Nanobody variants against an ArsR/SmtB family transcription factor

The target was a metalloregulator ArsR/SmtB family transcription factor from Alteromonadaceae.

Target sequence: MKMQTEHFFRCLADPVRLNLVLLLMHNSNKGELCSCELAEVLNEKLSTVSRHLVLLRNKGIVKENRHELWLYYQMSDELPSWAQDILNSCYQGNQHRLLALPALFQGKGEQRLCS

Starting nanobody, numbered sequentially rather than by an antibody scheme: QVQLQESGGGLVQAGGSLRLSCAASGSTLSHYAVGWYRQAPGKQRELVATIHRDFPSAADSVKGRFTISRDNAKNTVYLQMDSLRPEDTAVYYCNANKGPWNGLNYWGQGTQVTVSS

The predicted pose of the binder on its target:
């Protein structure tokens, strides 16, 4: 199903969901992140982060993959180009939000925390 | 491809100042969001300052001491570090990016800053 524009903006109109998207965009070279890593970086409860990740997945903004017992997330491969352009501009203009987050990018081959 | 070269690191006494430079070749930095990151021994790499267009920001831990700026004519971004403390000791990295879908995310090789007490 094609992404609806108002659903996209409504989903991003939440501080936690926006930070999750920015963090996933920031970590895109690392591939995917589990909900535990995301909760730790954002200093949020895992239950809160998981609920927001489900909302983002249901709107097609993030992609969910299961590896054994854990759920991993990355930006959706199926985002339309207009949504990608908006998010790229948002990412570039909102780097200050990343200042409040511990950096997860440490180098190649880092072991993941489980969710 | 964009190549980023950091310079200006070194050994400095606490209370001193350093100015780091991130010079780019291969593309114009003005179109990128640019950030300074640091990685202290045994710690994760952290973003300490960022500039997009004319809008700089700095982390609370360095606010008022570190200032990021951009000189588009020289294709260079600077990090002015004042009132340095031993806890600022780290390798400092420059990053330039346009977001993940452009595949344009570049890192320098880093410059060492050591602040002695």
């Amino acid at each position: 199903m094609k992404m609806q524009t108002e659903h996209f903006f409504r989903c991003l109109a939440d501080p936690v969901r926006l930070n999750l998207v920015l963090l996933l965009m920031h970590n895109s070279n690392k591939g995917e992140l589990c909900s535990c890593e995301l909760a730790e970086v954002l200093n949020e409860k895992l239950s809160t982060v998981s609920r927001h990740l489900v909302l983002l997945r249901n709107k097609g903004i993030v992609k969910e993959n299961r590896h054994e017992l854990w759920l991993y997330y990355q930006m959706s491969d199926e985002l339309p180009s207009w949504a990608q352009d908006i998010l790229n501009s948002c990412y570039q203009g909102n780097q200050h939000r990343l200042l409040a987050l511990p950096a997860l990018f440490q180098g190649k081959g880092e072991q993941r925390l489980c969710s | 491809q964009v190549q980023l070269q950091e310079s200006g690191g070194g050994l400095v006494q606490a209370g001193g100042s350093l100015r780091l430079s991130c010079a780019a070749s291969g593309s114009t930095l003005s179109h990128y969001a640019v950030g300074w990151y640091r990685q202290a021994p045994g710690k994760q790499r952290e973003l300490v300052a960022t500039i997009h267009r004319d809008f700089p920001s700095a982390a609370d831990s360095v606010k008022g001491r570190f200032t990021i700026s951009r000189d588009n004519a020289k294709n260079t971004v600077y990090l002015q570090m004042d009132s340095l403390r031993p806890e600022d000791t780290a390798v400092y990295y420059c990053n330039a990016n346009k977001g993940p879908w452009n595949g344009l995310n570049y890192w320098g090789q880093g410059t060492q800053v050591t602040v002695s007490s």

Nothing here was measured at the bench; the structures and all effects on binding were computed predictions.

The first round made the mutation N97I in CDR3, where Asn97 lay against the target's Tyr91 and hydrogen bonded through its backbone to the target's Gln92. Predicted binding was essentially unchanged, and the starting design remained the template. Isoleucine kept both interactions, and the binder's Trp101 gained a hydrogen bond to the backbone of target Ser76. The amide therefore seemed dispensable in this setting, as one might expect when the hydrogen bond comes from the main chain.

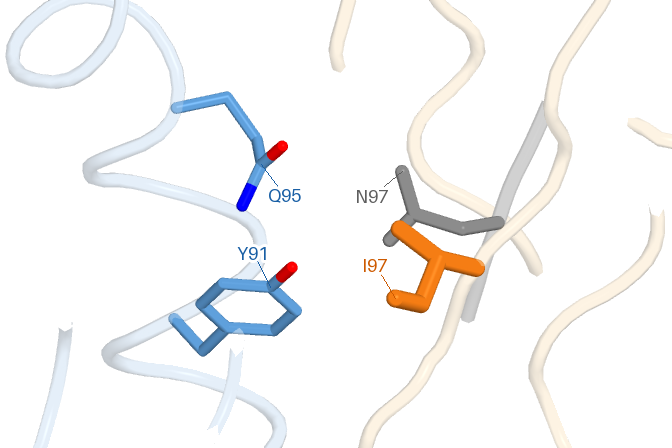
N97I, with the old side chain in gray, the new one in orange and the target's Tyr91 and Gln95 in blue. Each close-up shows one of several predicted models, with close polar atoms joined by dashes; the discussion ignores those that don't recur across predictions.

Round two tried G99L, at a CDR3 glycine that only grazed the target's Asn88 and Tyr91. The variant scored below the template and was dropped. It could not be placed on the target with confidence, so there were no new contacts to interpret. The loop may have needed glycine's small size or its unusual backbone freedom.

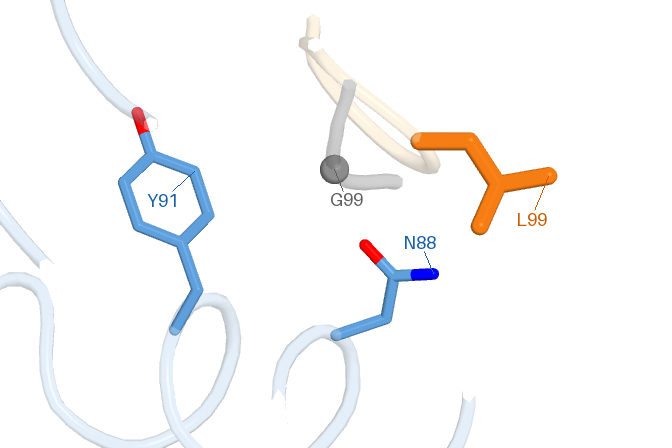
G99L beside the target's Asn88 and Tyr91.

In round three, W101L replaced the CDR3 tryptophan that rested on the target's Met25, Met75, Leu79, Gln84, Leu87 and Asn88. The mutation was predicted to improve binding and entered the template. Leucine no longer reached Leu79, but it kept the other contacts and added a backbone hydrogen bond to Asn88, while the binder's Pro100 settled against target Tyr91. A side chain less bulky than the indole probably let the loop seat better while still covering this largely hydrophobic patch.

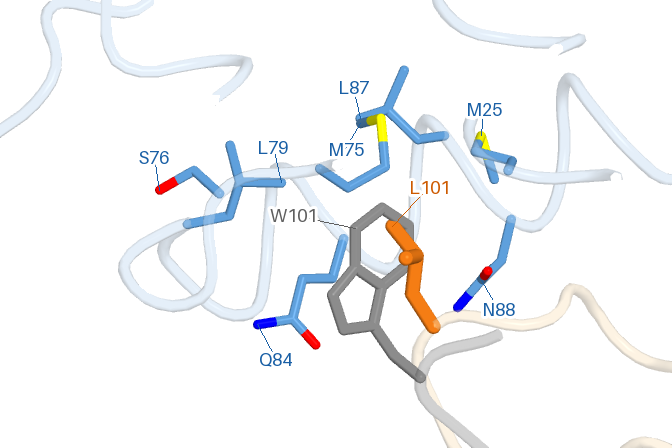
W101L among the target's Met25, Met75, Leu79, Gln84, Leu87 and Asn88.

Round four stayed at that position with L101Q, exchanging the leucine that touched the target's Met25, Met75, Gln84, Leu87 and Asn88. Predicted binding was reduced, so leucine stayed. Glutamine preserved the backbone hydrogen bond and the contacts with Met75, Gln84 and Asn88, but let go of Met25 and Leu87. Both lost partners were nonpolar, which suggested that a polar amide was a poor substitute for a hydrocarbon of similar size.

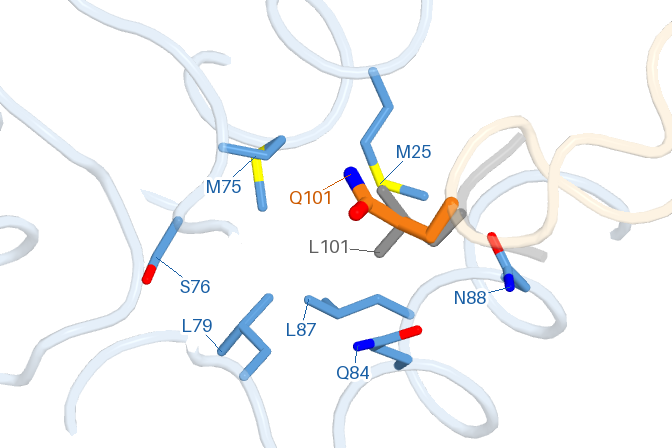
L101Q with the target's Met25, Met75, Gln84, Leu87 and Asn88.

Round five combined H31T+N102S. In CDR1, His31 made a backbone hydrogen bond to the target's Gln92, and in CDR3, Asn102 just brushed the target's Asn88. The pair scored above the template, and both mutations were carried forward. Thr31 made the same backbone bond and Ser102 remained at the fringe of Asn88, so the contacts did not explain the gain. Both side chains became smaller, but neither mutation could be credited separately.

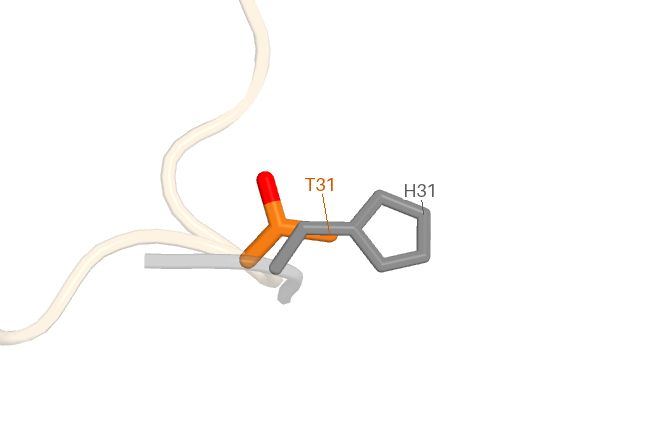
H31T, with no target residue near enough to be drawn.

Next came N97D. In the current template, the binder's Asn97 had its backbone bond to target Gln92 and also a hydrogen bond to target Gln95. Aspartate was predicted to impair binding and was not kept. The backbone bond survived, but the Gln95 bond disappeared, as did the contact between the binder's framework Tyr37 and target His26. Aspartate has almost the shape of asparagine, and isoleucine had been tolerated, so the likely cost was bringing a charge into the interface.

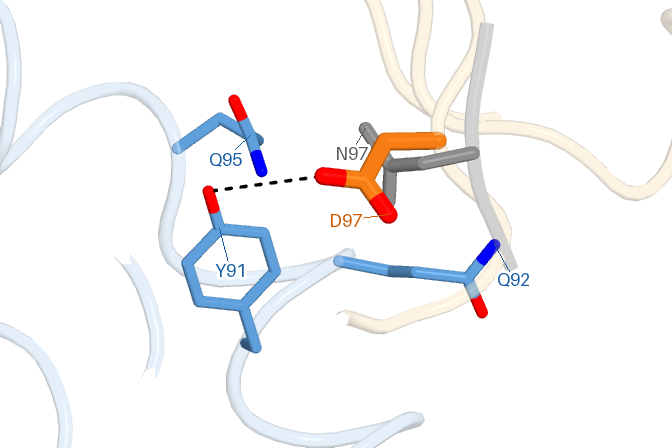
N97D near the target's Tyr91, Gln92 and Gln95.

Round seven, N97K, put the opposite charge in place of the same asparagine, with its bonds to the target's Gln92 and Gln95. This scored far below the template and was discarded. No reliable bound arrangement emerged. Taken with aspartate, the result suggested that the site accepted neither charge, and the length of lysine may have added crowding.

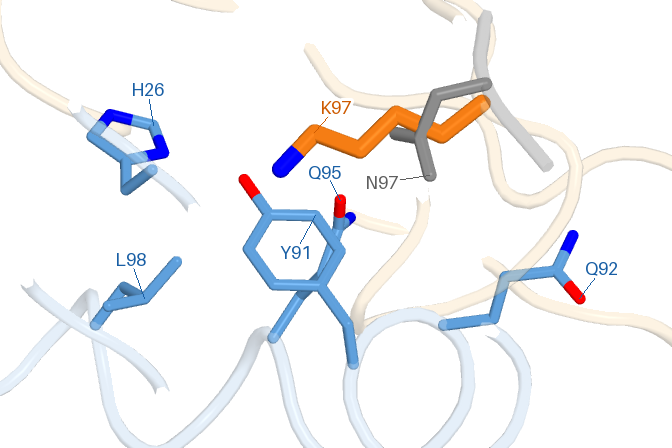
N97K laid onto the template's pose, with the target's His26, Tyr91, Gln92, Gln95 and Leu98.

Round eight moved to CDR2 with H52N, where the histidine lay against Gln92 and Gly93 on a target helix. Predicted binding was sharply reduced, and the template kept His52. The modelled complex was too uncertain to read contacts from. A glycine leaves a shallow spot on a helix surface, and the flat imidazole may have covered it better than the smaller amide could.

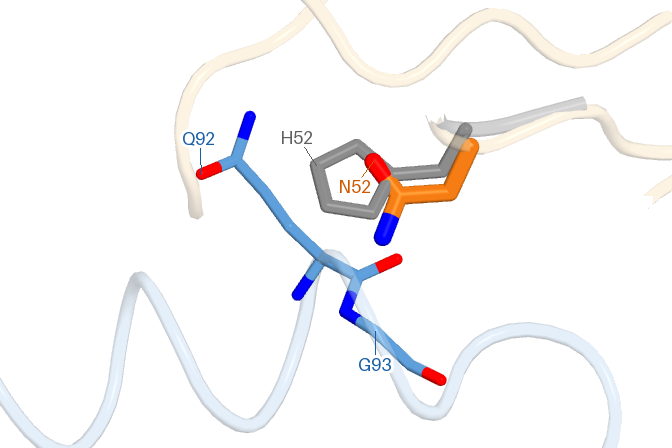
H52N opposite the target's Gln92 and Gly93.

Round nine paired that mutation with a CDR2 neighbour, as T50V+H52N. Thr50 had touched the target's Gln95, and His52 its Gln92 and Gly93. The combination was predicted to be damaging and was set aside. Val50 contacted target Gln95 and His96, and Asn52 hydrogen bonded to the backbone of Gln92. Elsewhere in the binder, Tyr37 gained a hydrogen bond to Gln95 and Phe55 met His96. The loss was milder than with H52N alone, so valine appeared to compensate in part for the missing histidine.

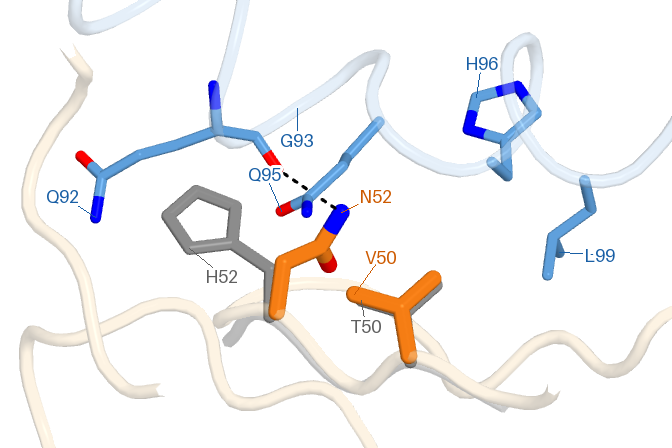
T50V+H52N with the target's Gln92, Gly93, Gln95, His96 and Leu99.

In round ten, T31F+Y32W enlarged adjacent CDR1 residues. Thr31 had bonded through its backbone to the target's Gln92, which Tyr32 only skimmed. The variant scored well below the template and went no further. Phe31 and Trp32 reproduced those interactions without adding any, and the binder's Tyr37 lost target His26. The added bulk may have shifted how the nanobody sat, although the two mutations could not be told apart.

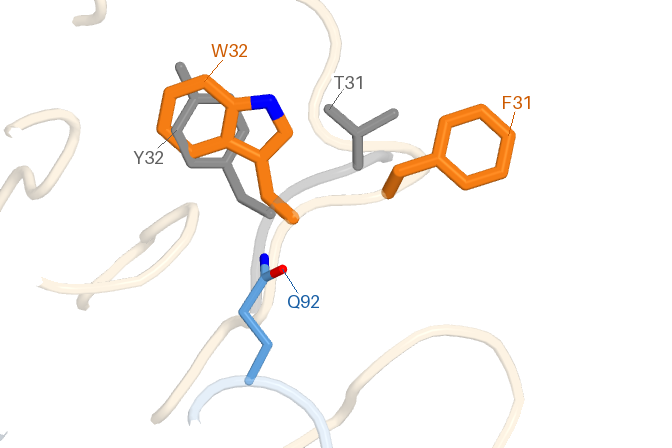
T31F+Y32W beside the target's Gln92.

Round eleven tested T50M, at the CDR2 threonine resting on the target's Gln95. It was predicted to impair binding severely, and threonine was retained. Methionine reached both Gln95 and His96 of the target, and the binder's Tyr37 gained a hydrogen bond to Gln95. Similar additions had appeared with valine, and they did not account for the drop. Possibly a long, flexible chain fitted poorly in a space suited to a short, branched one.

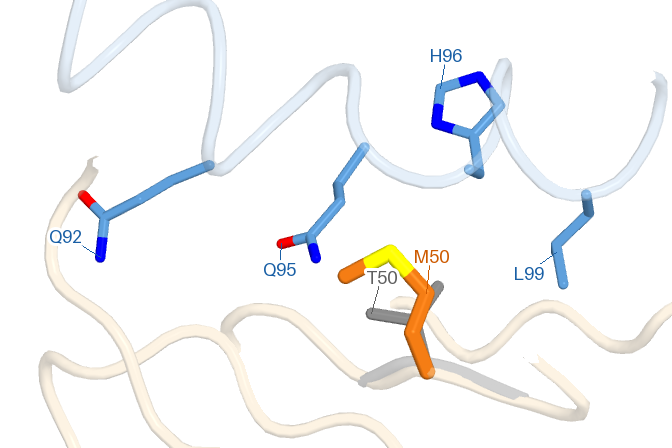
T50M with the target's Gln92, Gln95, His96 and Leu99.

Round twelve, Y32L+S102H, altered two peripheral residues, Tyr32 at the edge of the target's Gln92 and Ser102 at the edge of its Asn88. Predicted binding was greatly reduced, and neither mutation was adopted. The new side chains made equally marginal contacts, while the binder's Tyr37 again parted from target His26. An indirect change in loop shape or docking angle was plausible, but it could not be assigned to either mutation.

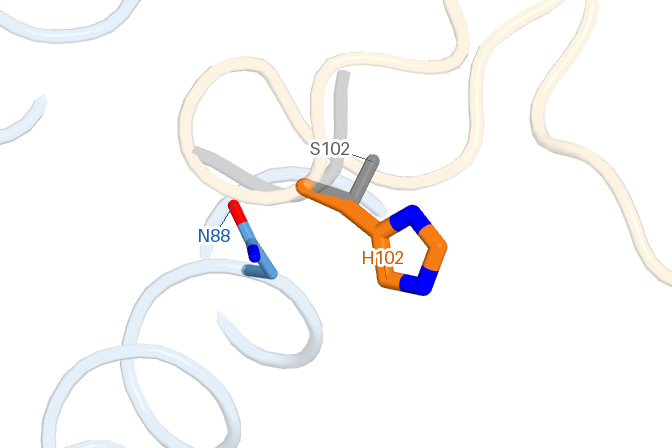
S102H next to the target's Asn88.

Round thirteen made S102Y alone, at the serine that had little contact beyond a glancing one with the target's Asn88. It scored below the template, which kept Ser102. Tyrosine lay across the target's Gln84, Asp85 and Asn88 and hydrogen bonded to both the backbone and the side chain of Asp85, while the binder's Asn97 lost its bond to target Gln95. Accommodating the ring may have pulled CDR3 from a better position, at a cost the new contacts did not repay.

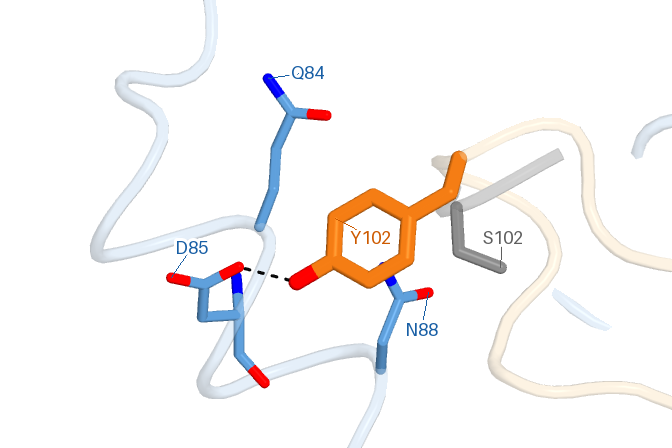
S102Y with the target's Gln84, Asp85 and Asn88.

Y32R followed in round fourteen, replacing the CDR1 tyrosine that scarcely met the target's Gln92. The mutation was predicted to be highly damaging and was rejected. Arginine touched Gln92 just as lightly, so the contacts offered no explanation. Every variant that replaced Tyr32 had fared badly, which hinted that this residue supported the binder's own loops.

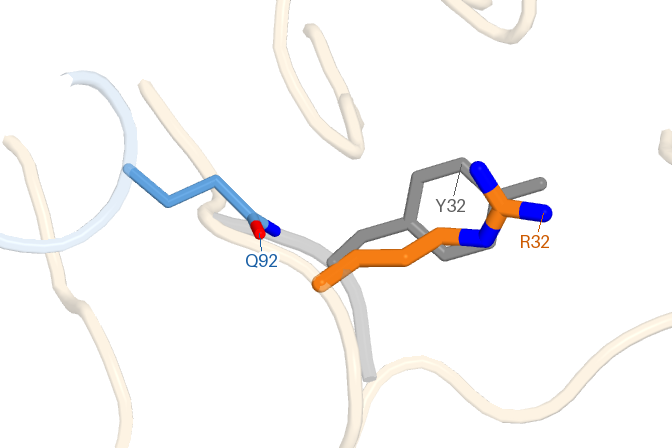
Y32R near the target's Gln92.

Round fifteen introduced L101F. In the template, Leu101 sat on the target's Met25, Met75, Gln84 and Leu87 and made a backbone hydrogen bond to its Asn88. Phenylalanine was predicted to be advantageous, and this variant became the template. The ring kept all those interactions and also packed against target Leu79 and Asn88, although the binder's Asn97 gave up its bond to target Gln95. Phenylalanine seemed to combine the reach of tryptophan with the backbone bond seen with leucine, as if it were closest to the size of the patch.

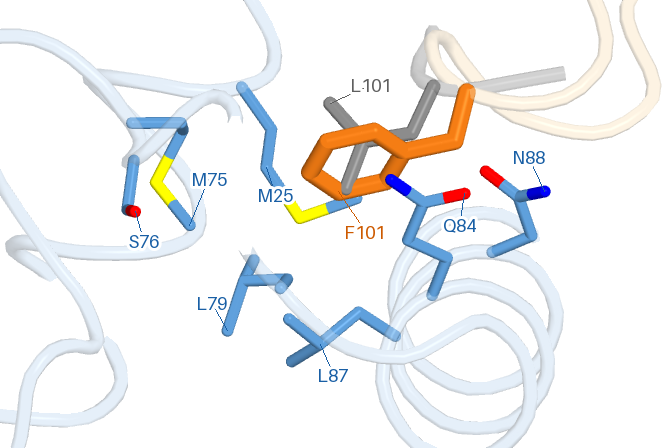
L101F among the target's Met25, Met75, Leu79, Gln84, Leu87 and Asn88.

Round sixteen brought A59I+N97L. Ala59 in CDR2 touched the target's Leu99, while Asn97 now lay on target Tyr91 and retained its backbone bond to Gln92. The pair scored far below the template and was left behind. Ile59 made only faint contact with Leu99 despite its greater size, Leu97 kept the backbone bond and packed against Tyr91 and Gln92, and the binder's Tyr37 lost target His26. The earlier tolerance of Ile97 cast some suspicion on Ile59, but leucine branches differently and either could have been responsible.

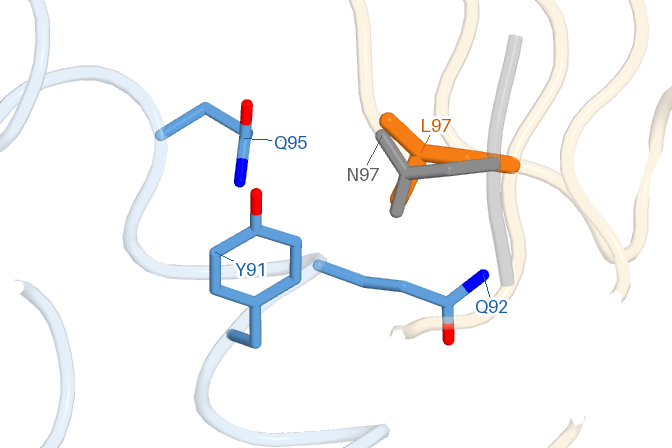
N97L beside the target's Tyr91, Gln92 and Gln95.

In round seventeen, P100A replaced the CDR3 proline that contacted the target's Met25 and Tyr91. Predicted binding was strongly reduced, so proline stayed. Alanine held on to Met25 and gained a backbone hydrogen bond to target Asn88, but lost Tyr91. The proline ring probably supplied both a surface for the tyrosine and a restraint on the loop, and the new bond apparently replaced neither.

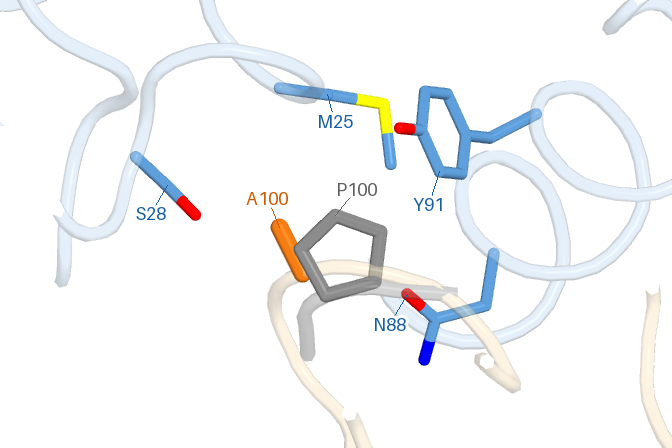
P100A with the target's Met25, Ser28, Asn88 and Tyr91.

The best design overall was the template from round fifteen. It differed from the start by H31T+W101F+N102S and scored far above it.

Final sequence: QVQLQESGGGLVQAGGSLRLSCAASGSTLSTYAVGWYRQAPGKQRELVATIHRDFPSAADSVKGRFTISRDNAKNTVYLQMDSLRPEDTAVYYCNANKGPFSGLNYWGQGTQVTVSS

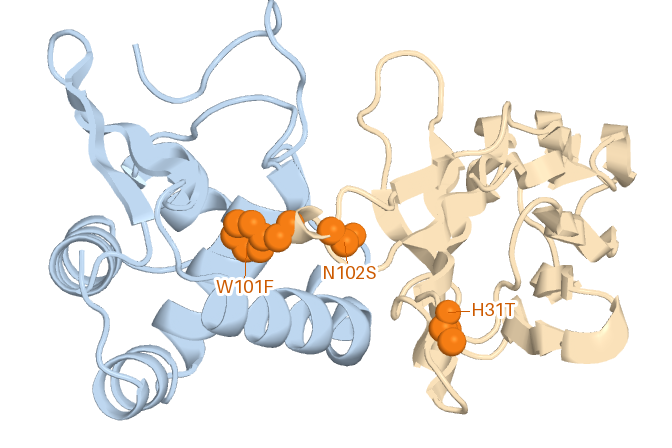
The whole final complex, with the target in pale blue, the binder in pale orange and the side chains that differ from the start as orange spheres.

The predictions favored a binder that set a hydrophobic CDR3 residue on the target patch formed by Met25, Met75, Leu79 and Leu87. At binder position 101, phenylalanine did best, leucine surpassed tryptophan, and polar glutamine fell below leucine. Gly99 and Pro100 were preferred just before it, with the proline against target Met25 and Tyr91. Along the target helix bearing Gln92, the binder used backbone hydrogen bonds from positions 31 and 97 and packing from Ala33, Lys98, the ring of His52 and the short Thr50. Position 97 suited a neutral asparagine or isoleucine, and small polar residues at 31 and 102 were favored as a pair. The binder's Ala59 met target Leu99, and its framework completed the modelled interface, with Tyr37 on target His26, Leu47 on Leu98 and Leu99, and Gln44 on Phe105 and Gln106.

The predictions argued against a charge at binder position 97, methionine at 50, tyrosine at 102, and the replacements tried for Tyr32, His52, Gly99 and Pro100. Loss of the contact between binder Tyr37 and target His26 repeatedly accompanied lower predicted binding, though it was never shown to be the cause. Extra contacts alone were a poor guide, and the favored designs filled the hydrophobic patch while keeping the residues that appeared to hold the loops in place.